Researcher: How does a binder hold a site where greasy aromatic and aliphatic side chains sit among polar loops and charges of both signs? The target is ComFC, a predicted amidophosphoribosyltransferase from Brachyspira: MNNSFTAYKKFSIENISITSLGDLDKELGDELRAFKKNSINFPIKITEKIKNYYSDYVKTNNKKFDIIIYVPSNKNNGVMDFFADYISKEFNIEKYELLKIKKDIKEQKFLETLKERSENIKDAFEIMNYEKLKNKNILLIDDVYASGETIKEIIKIFKRFDFNYNLEILVFCYRNHIFK

The starting design is a 64-residue minibinder: QSALVFLEYVLRNMSDEKILERQLKRLKDDDDDDDDDDDDDDAALKAIIKEILRRFLKILRAAR

Folding the sequences together gives this model.
């Protein structure tokens, strides 16, 4: 297996680590878009980078993830389900569908301002069956980070919990986006 | 080649009924494809993969 890994971007929000694998506007983003458009295109580059990310995580932290959760898609197009299934089987990590969309939201890419994007996503998520999270080392996955409003909203939910957990967030593609 | 890797993924997971069901549903739930299938090879290969998924599901359900 490939042992080297370099994050595209790595940063923290409220002490929760966020790692990205590649630029949305380059070859990794091209692969993600192709997979979303044609469902028989296996995302070779993304899954290879996921494997390298996890191998590095285990080596660096001397521990594995206990559970994987994922950000649901408003379109329910099966993309995040595929990646969660892949990671779960590849690394023997228990997968849960705990994040749910509780209100009607618009696709973020059609919203022009940061205020519109923030208001669209505010209070849009809930975590079901949160007993599964207690004392767990948790991987949360999502496909794209741009303005980050989705991830920030989910972090707010996690910060309200009064129990112990570790949370790492992996996004496949990142875009440095400037909003008015 | 990515379609062959996808077929390999299906074969590797052929004993996992839920994965096969999710993939078959994802491939079937295709609202826009009736009028934009310009690549005959992709359409034919997609049909083959869907049939393989159906057959594995049938075998798994009969073996229970």
């Amino acid at each position: 297996m490939n042992n080297s890994f370099t994050a595209y971007k790595k940063f923290s929000i409220e002490n929760i680590s966020i790692t990205s694998l590649g630029d949305l506007d380059k070859e990794l983003g091209d692969e993600l878009r192709a997979f979303k458009k044609n469902s028989i295109n296996f995302p070779i580059k993304i899954t290879e980078k996921i494997k390298n990310y996890y191998s590095d995580y285990v080596k660096t932290n001397n521990k594995k993830f206990d559970i994987i959760i994922y950000v649901p898609s408003n379109k329910n197009n099966g993309v995040m389900d595929f990646f969660a299934d892949y990671i779960s089987k590849e690394f023997n990590i228990e997968k849960y569908e705990l994040l749910k969309i509780k209100k009607d939201i618009k696709e973020q890419k059609f919203l022009e301002t940061l205020k519109e994007r923030s208001e669209n996503i505010k209070d849009a998520f809930e975590i079901m069956n949160y007993e599964k999270l207690k004392n767990k080392n948790i991987l949360l996955i999502d496909d794209v980070y741009a303005s980050g409003e989705t991830i920030k909203e989910i972090i707010k939910i996690f910060k309200r919990f009064d129990f112990n957990y570790n949370l790492e967030i992996l996004v496949f593609c990142y875009r440095n986006h400037i909003f008015k | 080649q990515s379609a062959l890797v996808f077929l390999e993924y299906v074969l590797r997971n052929m004993s996992d009924e839920k994965i096969l069901e999710r993939q078959l549903k994802r491939l079937k739930d295709d609202d826009d494809d009736d009028d934009d299938d310009d690549d005959d090879d992709d359409a034919a290969l997609k049909a083959i993969i869907k049939e393989i998924l159906r057959r594995f599901l049938k075998i798994l359900r009969a073996a229970r």

Modeller: The structures and outcomes here are computed predictions, plausible but unverified by measurement. The binder's first helix lies against target Phe42, its second reaches target Ser39 and Asp85, and its third covers target Ile40. Each candidate is made from the incumbent, the best design so far, and compared with it.

Researcher: Is the candidate with binder Ser2 to Pro and Ile49 to Val the better binder?

Modeller: Yes, it is predicted better, and both mutations carry forward. In the first helix, Pro2 still touches target Asn41 but loses serine's backbone hydrogen bond with target Phe42. In the third, the shorter Val49 lets go of target Ile40. These losses don't explain the gain.

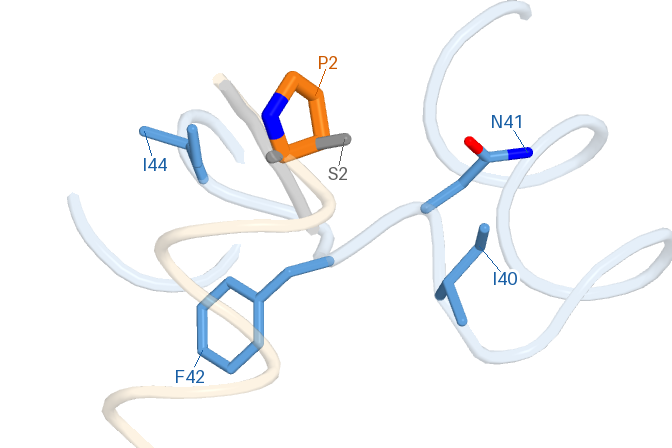
Binder Ser2 to Pro, with the old side chain gray, the new one orange, and target Ile40, Asn41, Phe42 and Ile44 blue. Throughout, dashed lines are the polar contacts of just the one model drawn; a bond that most other predictions lack is treated as absent in the text.

Researcher: Do Gln23 to Lys and Asp42 to Tyr make the association less stable?

Modeller: Yes, far less stable in the prediction, so the incumbent stays. Binder Gln23 grazes target Phe82, and binder Asp42 rests on target Ile40. The candidate cannot be placed reliably, leaving its new contacts unknown.

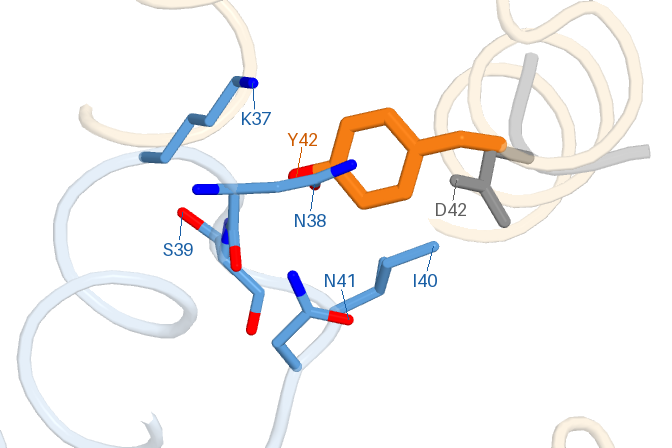
Binder Asp42 to Tyr, overlaid on the incumbent's pose, near target Lys37 through Asn41.

Researcher: What does Leu27 to Ile do to affinity?

Modeller: It raises predicted affinity and is kept. This second-helix side chain moves from target Ser39 to Ile40, plausibly a better partner for a branched hydrocarbon. The binder shifts, bringing its Phe6 against target Phe35 and Phe82, though its Asp16 loses a salt bridge to target Lys89.

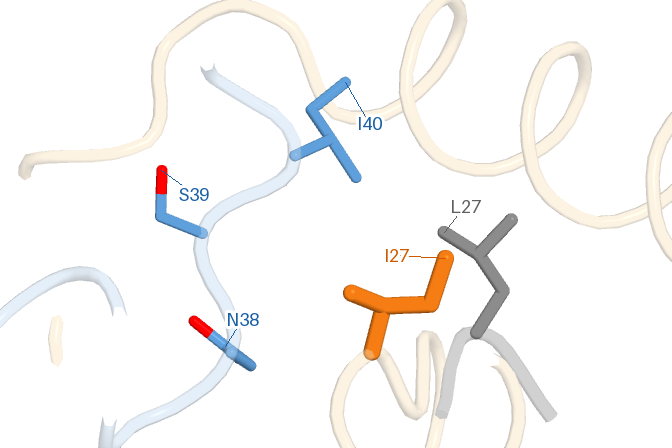
Binder Leu27 to Ile beside target Asn38, Ser39 and Ile40.

Researcher: Do Pro2 to Ser and Met14 to Tyr give a better binder?

Modeller: No, it is predicted far worse. Ser2 keeps proline's contacts, whereas Tyr14, in a loop, loses methionine's packing against target Phe82 and Asp85. A rigid ring may fit poorly where a flexible chain settles, but neither mutation is tested alone.

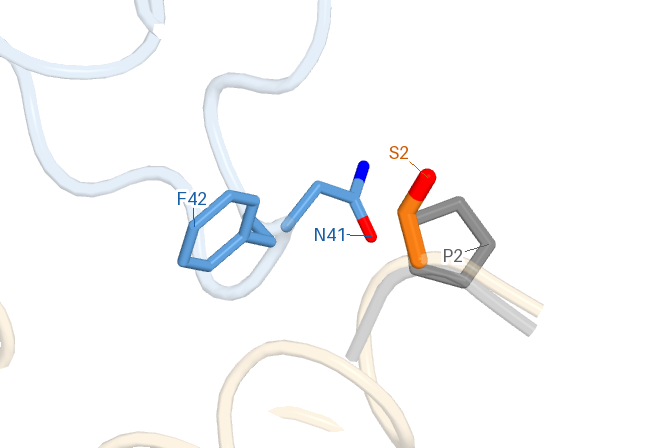
Binder Pro2 to Ser beside target Asn41 and Phe42.

Researcher: Do Arg22 to Ser and Asp35 to Glu destabilize the association?

Modeller: No, modelled stability is about the same, and the incumbent stays. In the second helix, Ser22 trades arginine's salt bridges with target Asp81 and Glu97 for a hydrogen bond to Asp81. Binder loop residue 35 loses its bridge to target Lys37. The returning bridge from binder Asp16 to target Lys89 may compensate.

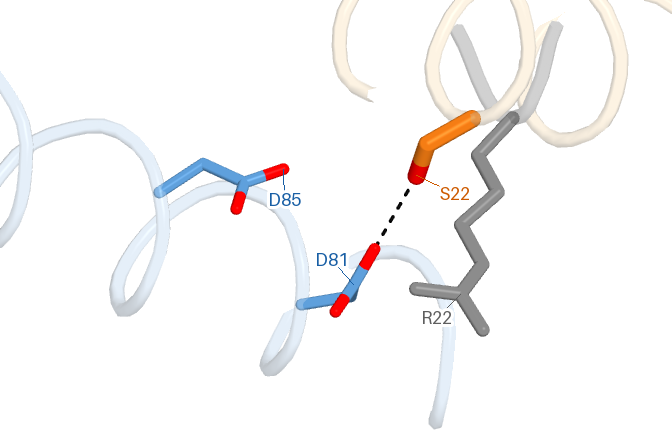
Binder Arg22 to Ser near target Asp81 and Asp85, with the old binder overlaid on the new pose.

Researcher: How do Ala3 to Arg and Lys28 to Val affect affinity?

Modeller: They sharply reduce predicted affinity. Binder Ala3 nestles against target Ile40, while binder Lys28 only brushes target Asn38. Arginine may be too bulky there, but without a trustworthy pose the cause remains open.

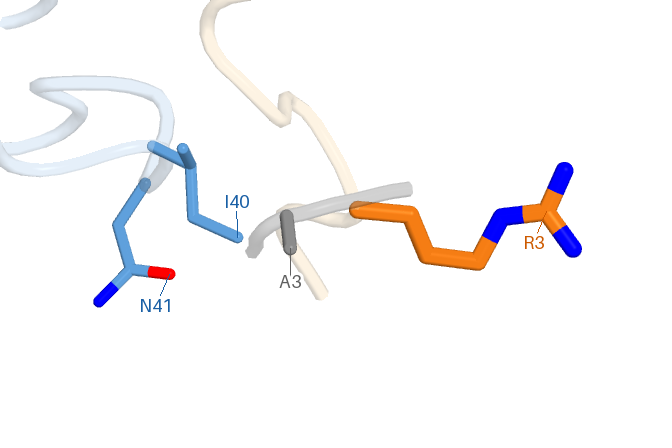
Binder Ala3 to Arg, overlaid on the incumbent's pose, near target Ile40 and Asn41.

Researcher: Is binding better with Ile19 to Val and Asp33 to Val?

Modeller: No, it is predicted much worse. Ile19, in the second helix, lies against target Asp81 and Asp85, while the shorter valine hardly reaches the surface. In the binder's loop, Val33 loses aspartate's hydrogen bond to target Asn38, which a hydrocarbon side chain cannot make. Either loss could matter.

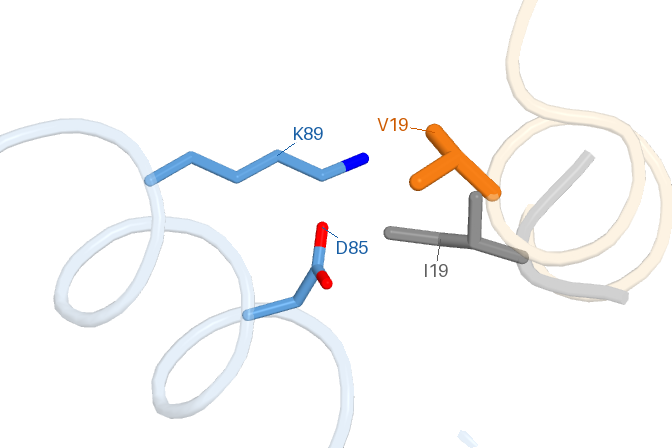
Binder Ile19 to Val near target Asp85 and Lys89, with the old binder overlaid on the new pose.

Researcher: Does Leu45 to Ala make the association less stable?

Modeller: Yes, computed stability falls. Leu45, in the third helix, leans on target Ile40, which alanine scarcely reaches. Removing that hydrophobic bulk may loosen both the contact and the binder's own packing.

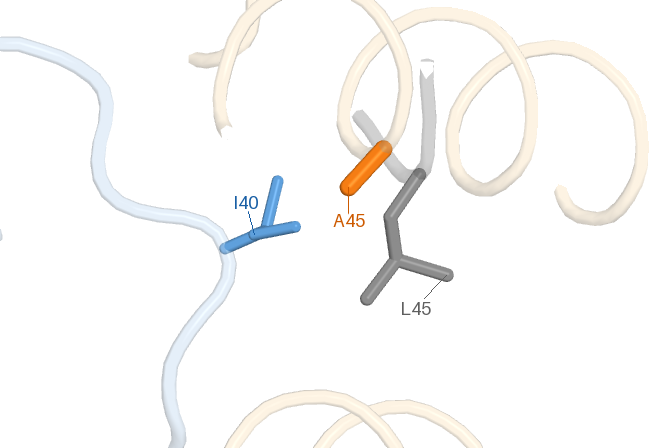
Binder Leu45 to Ala beside target Ile40.

Researcher: What happens to affinity with Ile27 to Ser?

Modeller: Predicted affinity drops steeply. Ser27 makes a backbone hydrogen bond to target Ser39 but gives up the packing on target Ile40. Since leucine also misses Ile40 and fares worse than isoleucine, that nonpolar contact seems to be what counts.

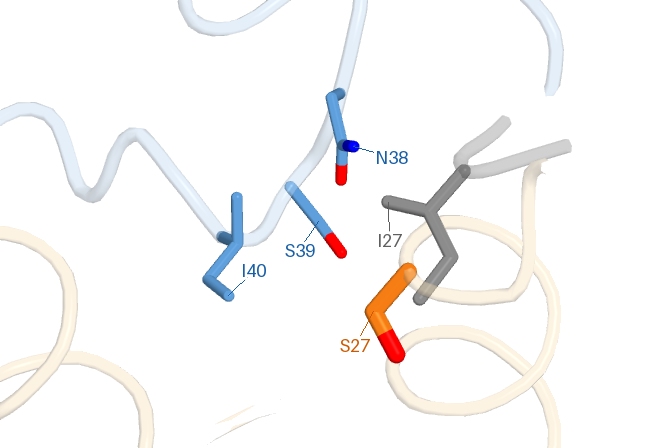
Binder Ile27 to Ser beside target Asn38, Ser39 and Ile40.

Researcher: Do Pro2 to Leu and Lys46 to Met make a better binder?

Modeller: No, it is predicted far worse. Leu2 keeps proline's contacts and adds target Ile44. Met46, in the third helix, stays on target Ile40 but loses lysine's hydrogen bond to target Asn38. The cost may lie in losing that charged group or proline's rigidity.

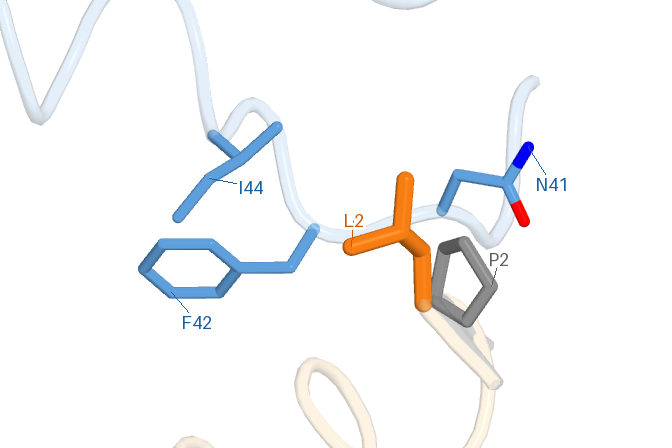
Binder Pro2 to Leu beside target Asn41, Phe42 and Ile44.

Researcher: Do Asp29 to Lys and Ile59 to Gln weaken the association?

Modeller: No, it is predicted more stable, and this becomes the incumbent. Asp29, in the second helix, has no lasting target contact, but the longer lysine donates hydrogen bonds to the backbone of target Lys75 and Asn76. Binder position 59 stays off the interface. The pose changes, restoring binder Val5 against target Ile44 and binder Asp16 and Ile19 against target Lys89, while binder Phe6 leaves target Phe35 and Phe82. Neither mutation can be credited separately.

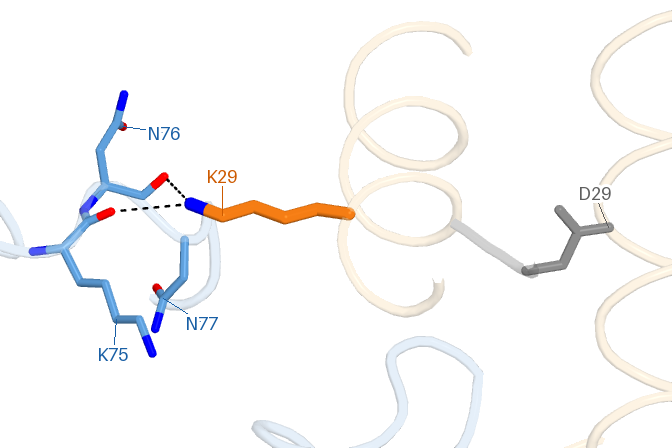
Binder Asp29 to Lys near target Lys75, Asn76 and Asn77, with the old binder overlaid on the new pose.

Researcher: What does Leu45 to Ala do to affinity in this incumbent?

Modeller: It greatly reduces predicted affinity. Both side chains only skim target Ile40, yet the binder shifts and loses those restored contacts with target Ile44 and Lys89. This suggests that leucine supports the binder's shape.

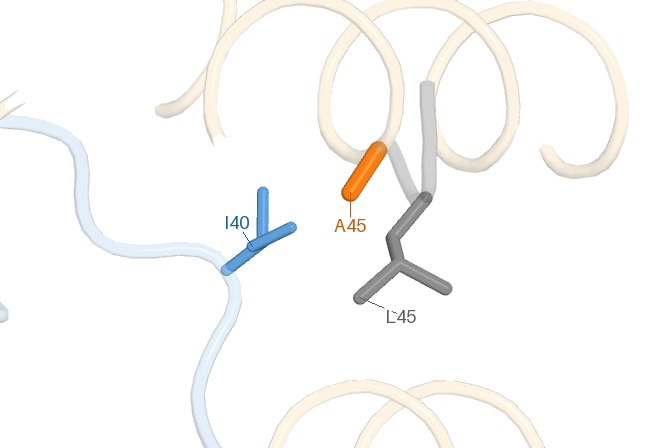
Binder Leu45 to Ala near target Ile40.

Researcher: Is the Asp36 to Glu candidate the better binder?

Modeller: No, it is predicted comparable and isn't kept. This binder loop position keeps its charge, and neither side chain holds on to the target.

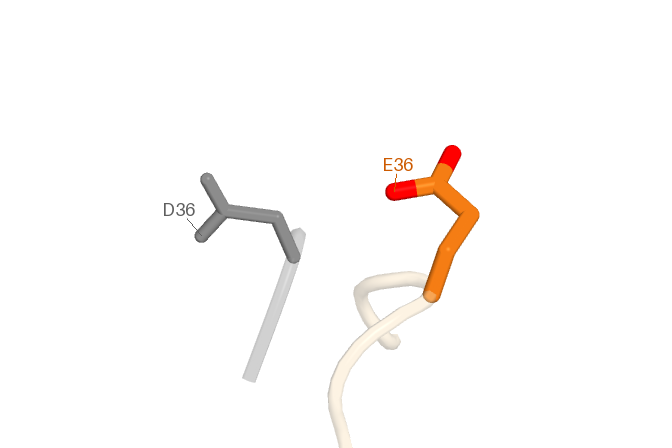
Binder Asp36 to Glu, with the old binder overlaid on the new pose and no target residue close enough to draw.

Researcher: Do Ala3 to Ser and Ile52 to Val make the complex less stable?

Modeller: Yes, much less stable, as modelled. Ser3 stays against target Ile40 and adds a backbone hydrogen bond to target Asn41, but the binder moves, losing contacts with target Ile44 and Lys89. Binder position 52, in the third helix, has no stable target contact either way, so any effect there is probably indirect.

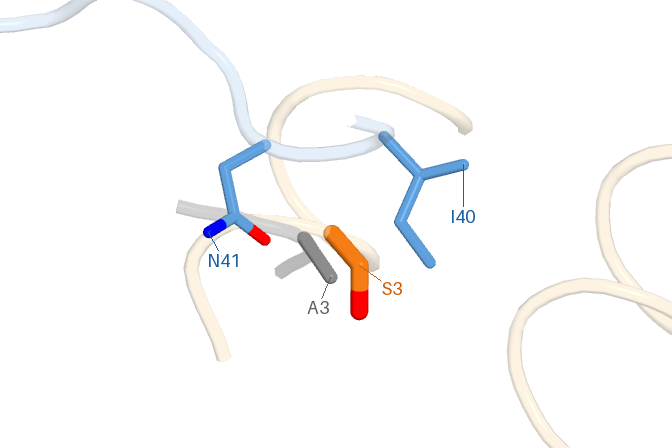
Binder Ala3 to Ser beside target Ile40 and Asn41.

Researcher: What do Asp41 to Glu and Ile52 to Val do to affinity?

Modeller: They reduce expected affinity. Neither third-helix position engages the target before or after, yet the same contacts with target Ile44 and Lys89 disappear. Val52 is shared with the previous candidate and might disturb internal packing, but it is never isolated.

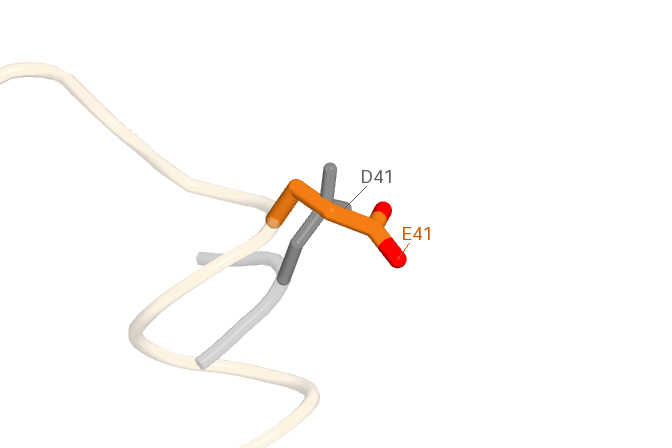
Binder Asp41 to Glu, with no target residue near enough to draw.

Researcher: Is binding better with Leu45 to Ala and Arg64 to Gln?

Modeller: No, it is predicted far worse. Binder position 45 still just grazes target Ile40, and the binder's last residue stays clear of the target. The pose slips much as with Leu45 to Ala alone, which could account for the result.

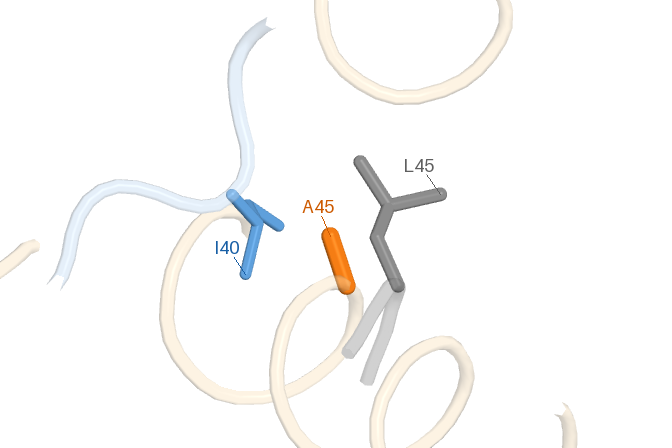
Binder Leu45 to Ala next to target Ile40.

Researcher: Do Ala3 to Ser and Val5 to Lys destabilize the association?

Modeller: Yes, predicted stability falls. Ser3 again adds its backbone bond to target Asn41. Lys5 keeps valine's contacts with target Phe42 and Ile44, but brings a charge to a greasy patch, which may be costly. The binder also shifts, losing salt bridges to target Asp85 and Lys89.

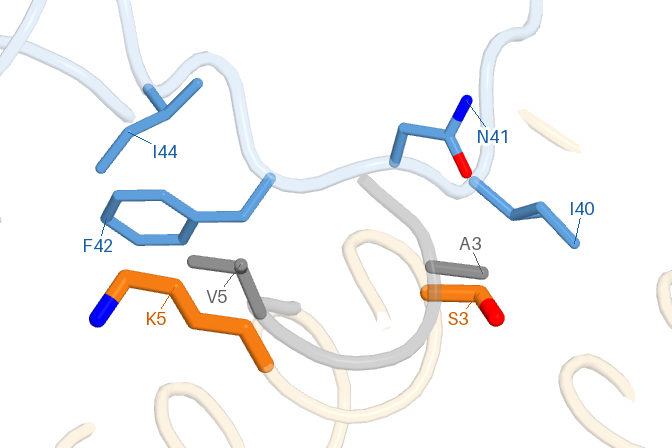
Binder Val5 to Lys and Ala3 to Ser beside target Ile40, Asn41, Phe42 and Ile44.

Researcher: Which design is best overall?

Modeller: The one carrying Ser2 to Pro, Leu27 to Ile, Asp29 to Lys, Ile49 to Val and Ile59 to Gln. It is predicted to bind far better than the start, with a confidently modelled interface: QPALVFLEYVLRNMSDEKILERQLKRIKKDDDDDDDDDDDDDAALKAIVKEILRRFLKQLRAAR

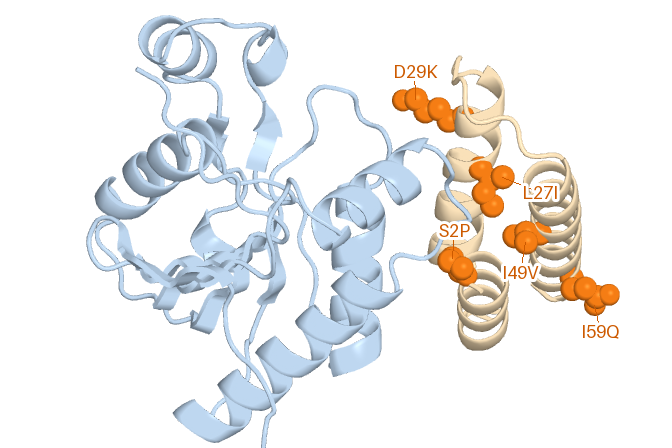
The final complex, with the target pale blue, the binder pale orange, and side chains that differ from the start as orange spheres.

Researcher: What does this target want from a binder?

Modeller: The predictions favor a nonpolar centre. Binder Ala3, Phe6, Ile27, Val49 and Lys46 surround target Ile40, with the clearest evidence for isoleucine at 27. Binder Val5 covers target Phe42 and Ile44, and the ring of binder Tyr9 meets target Phe42, Phe82 and Tyr86.

Around that centre they favor complementary polar groups. Binder Arg12, Asp16 and Arg22 pair with target Glu90, Lys89 and Asp85, respectively, although the Lys89 bridge alone doesn't decide an outcome. Binder Arg26 and Asp30 hydrogen-bond to target Ser39, and binder Lys29 reaches the target's loop backbone.

They disfavor serine at binder position 27 and alanine at 45, even where Leu45 hardly meets the target. Less certainly, because those mutations come in pairs, they favor keeping the binder's rigid Pro2, small Ala3, nonpolar Val5, flexible Met14 and full-sized Ile19 and Ile52.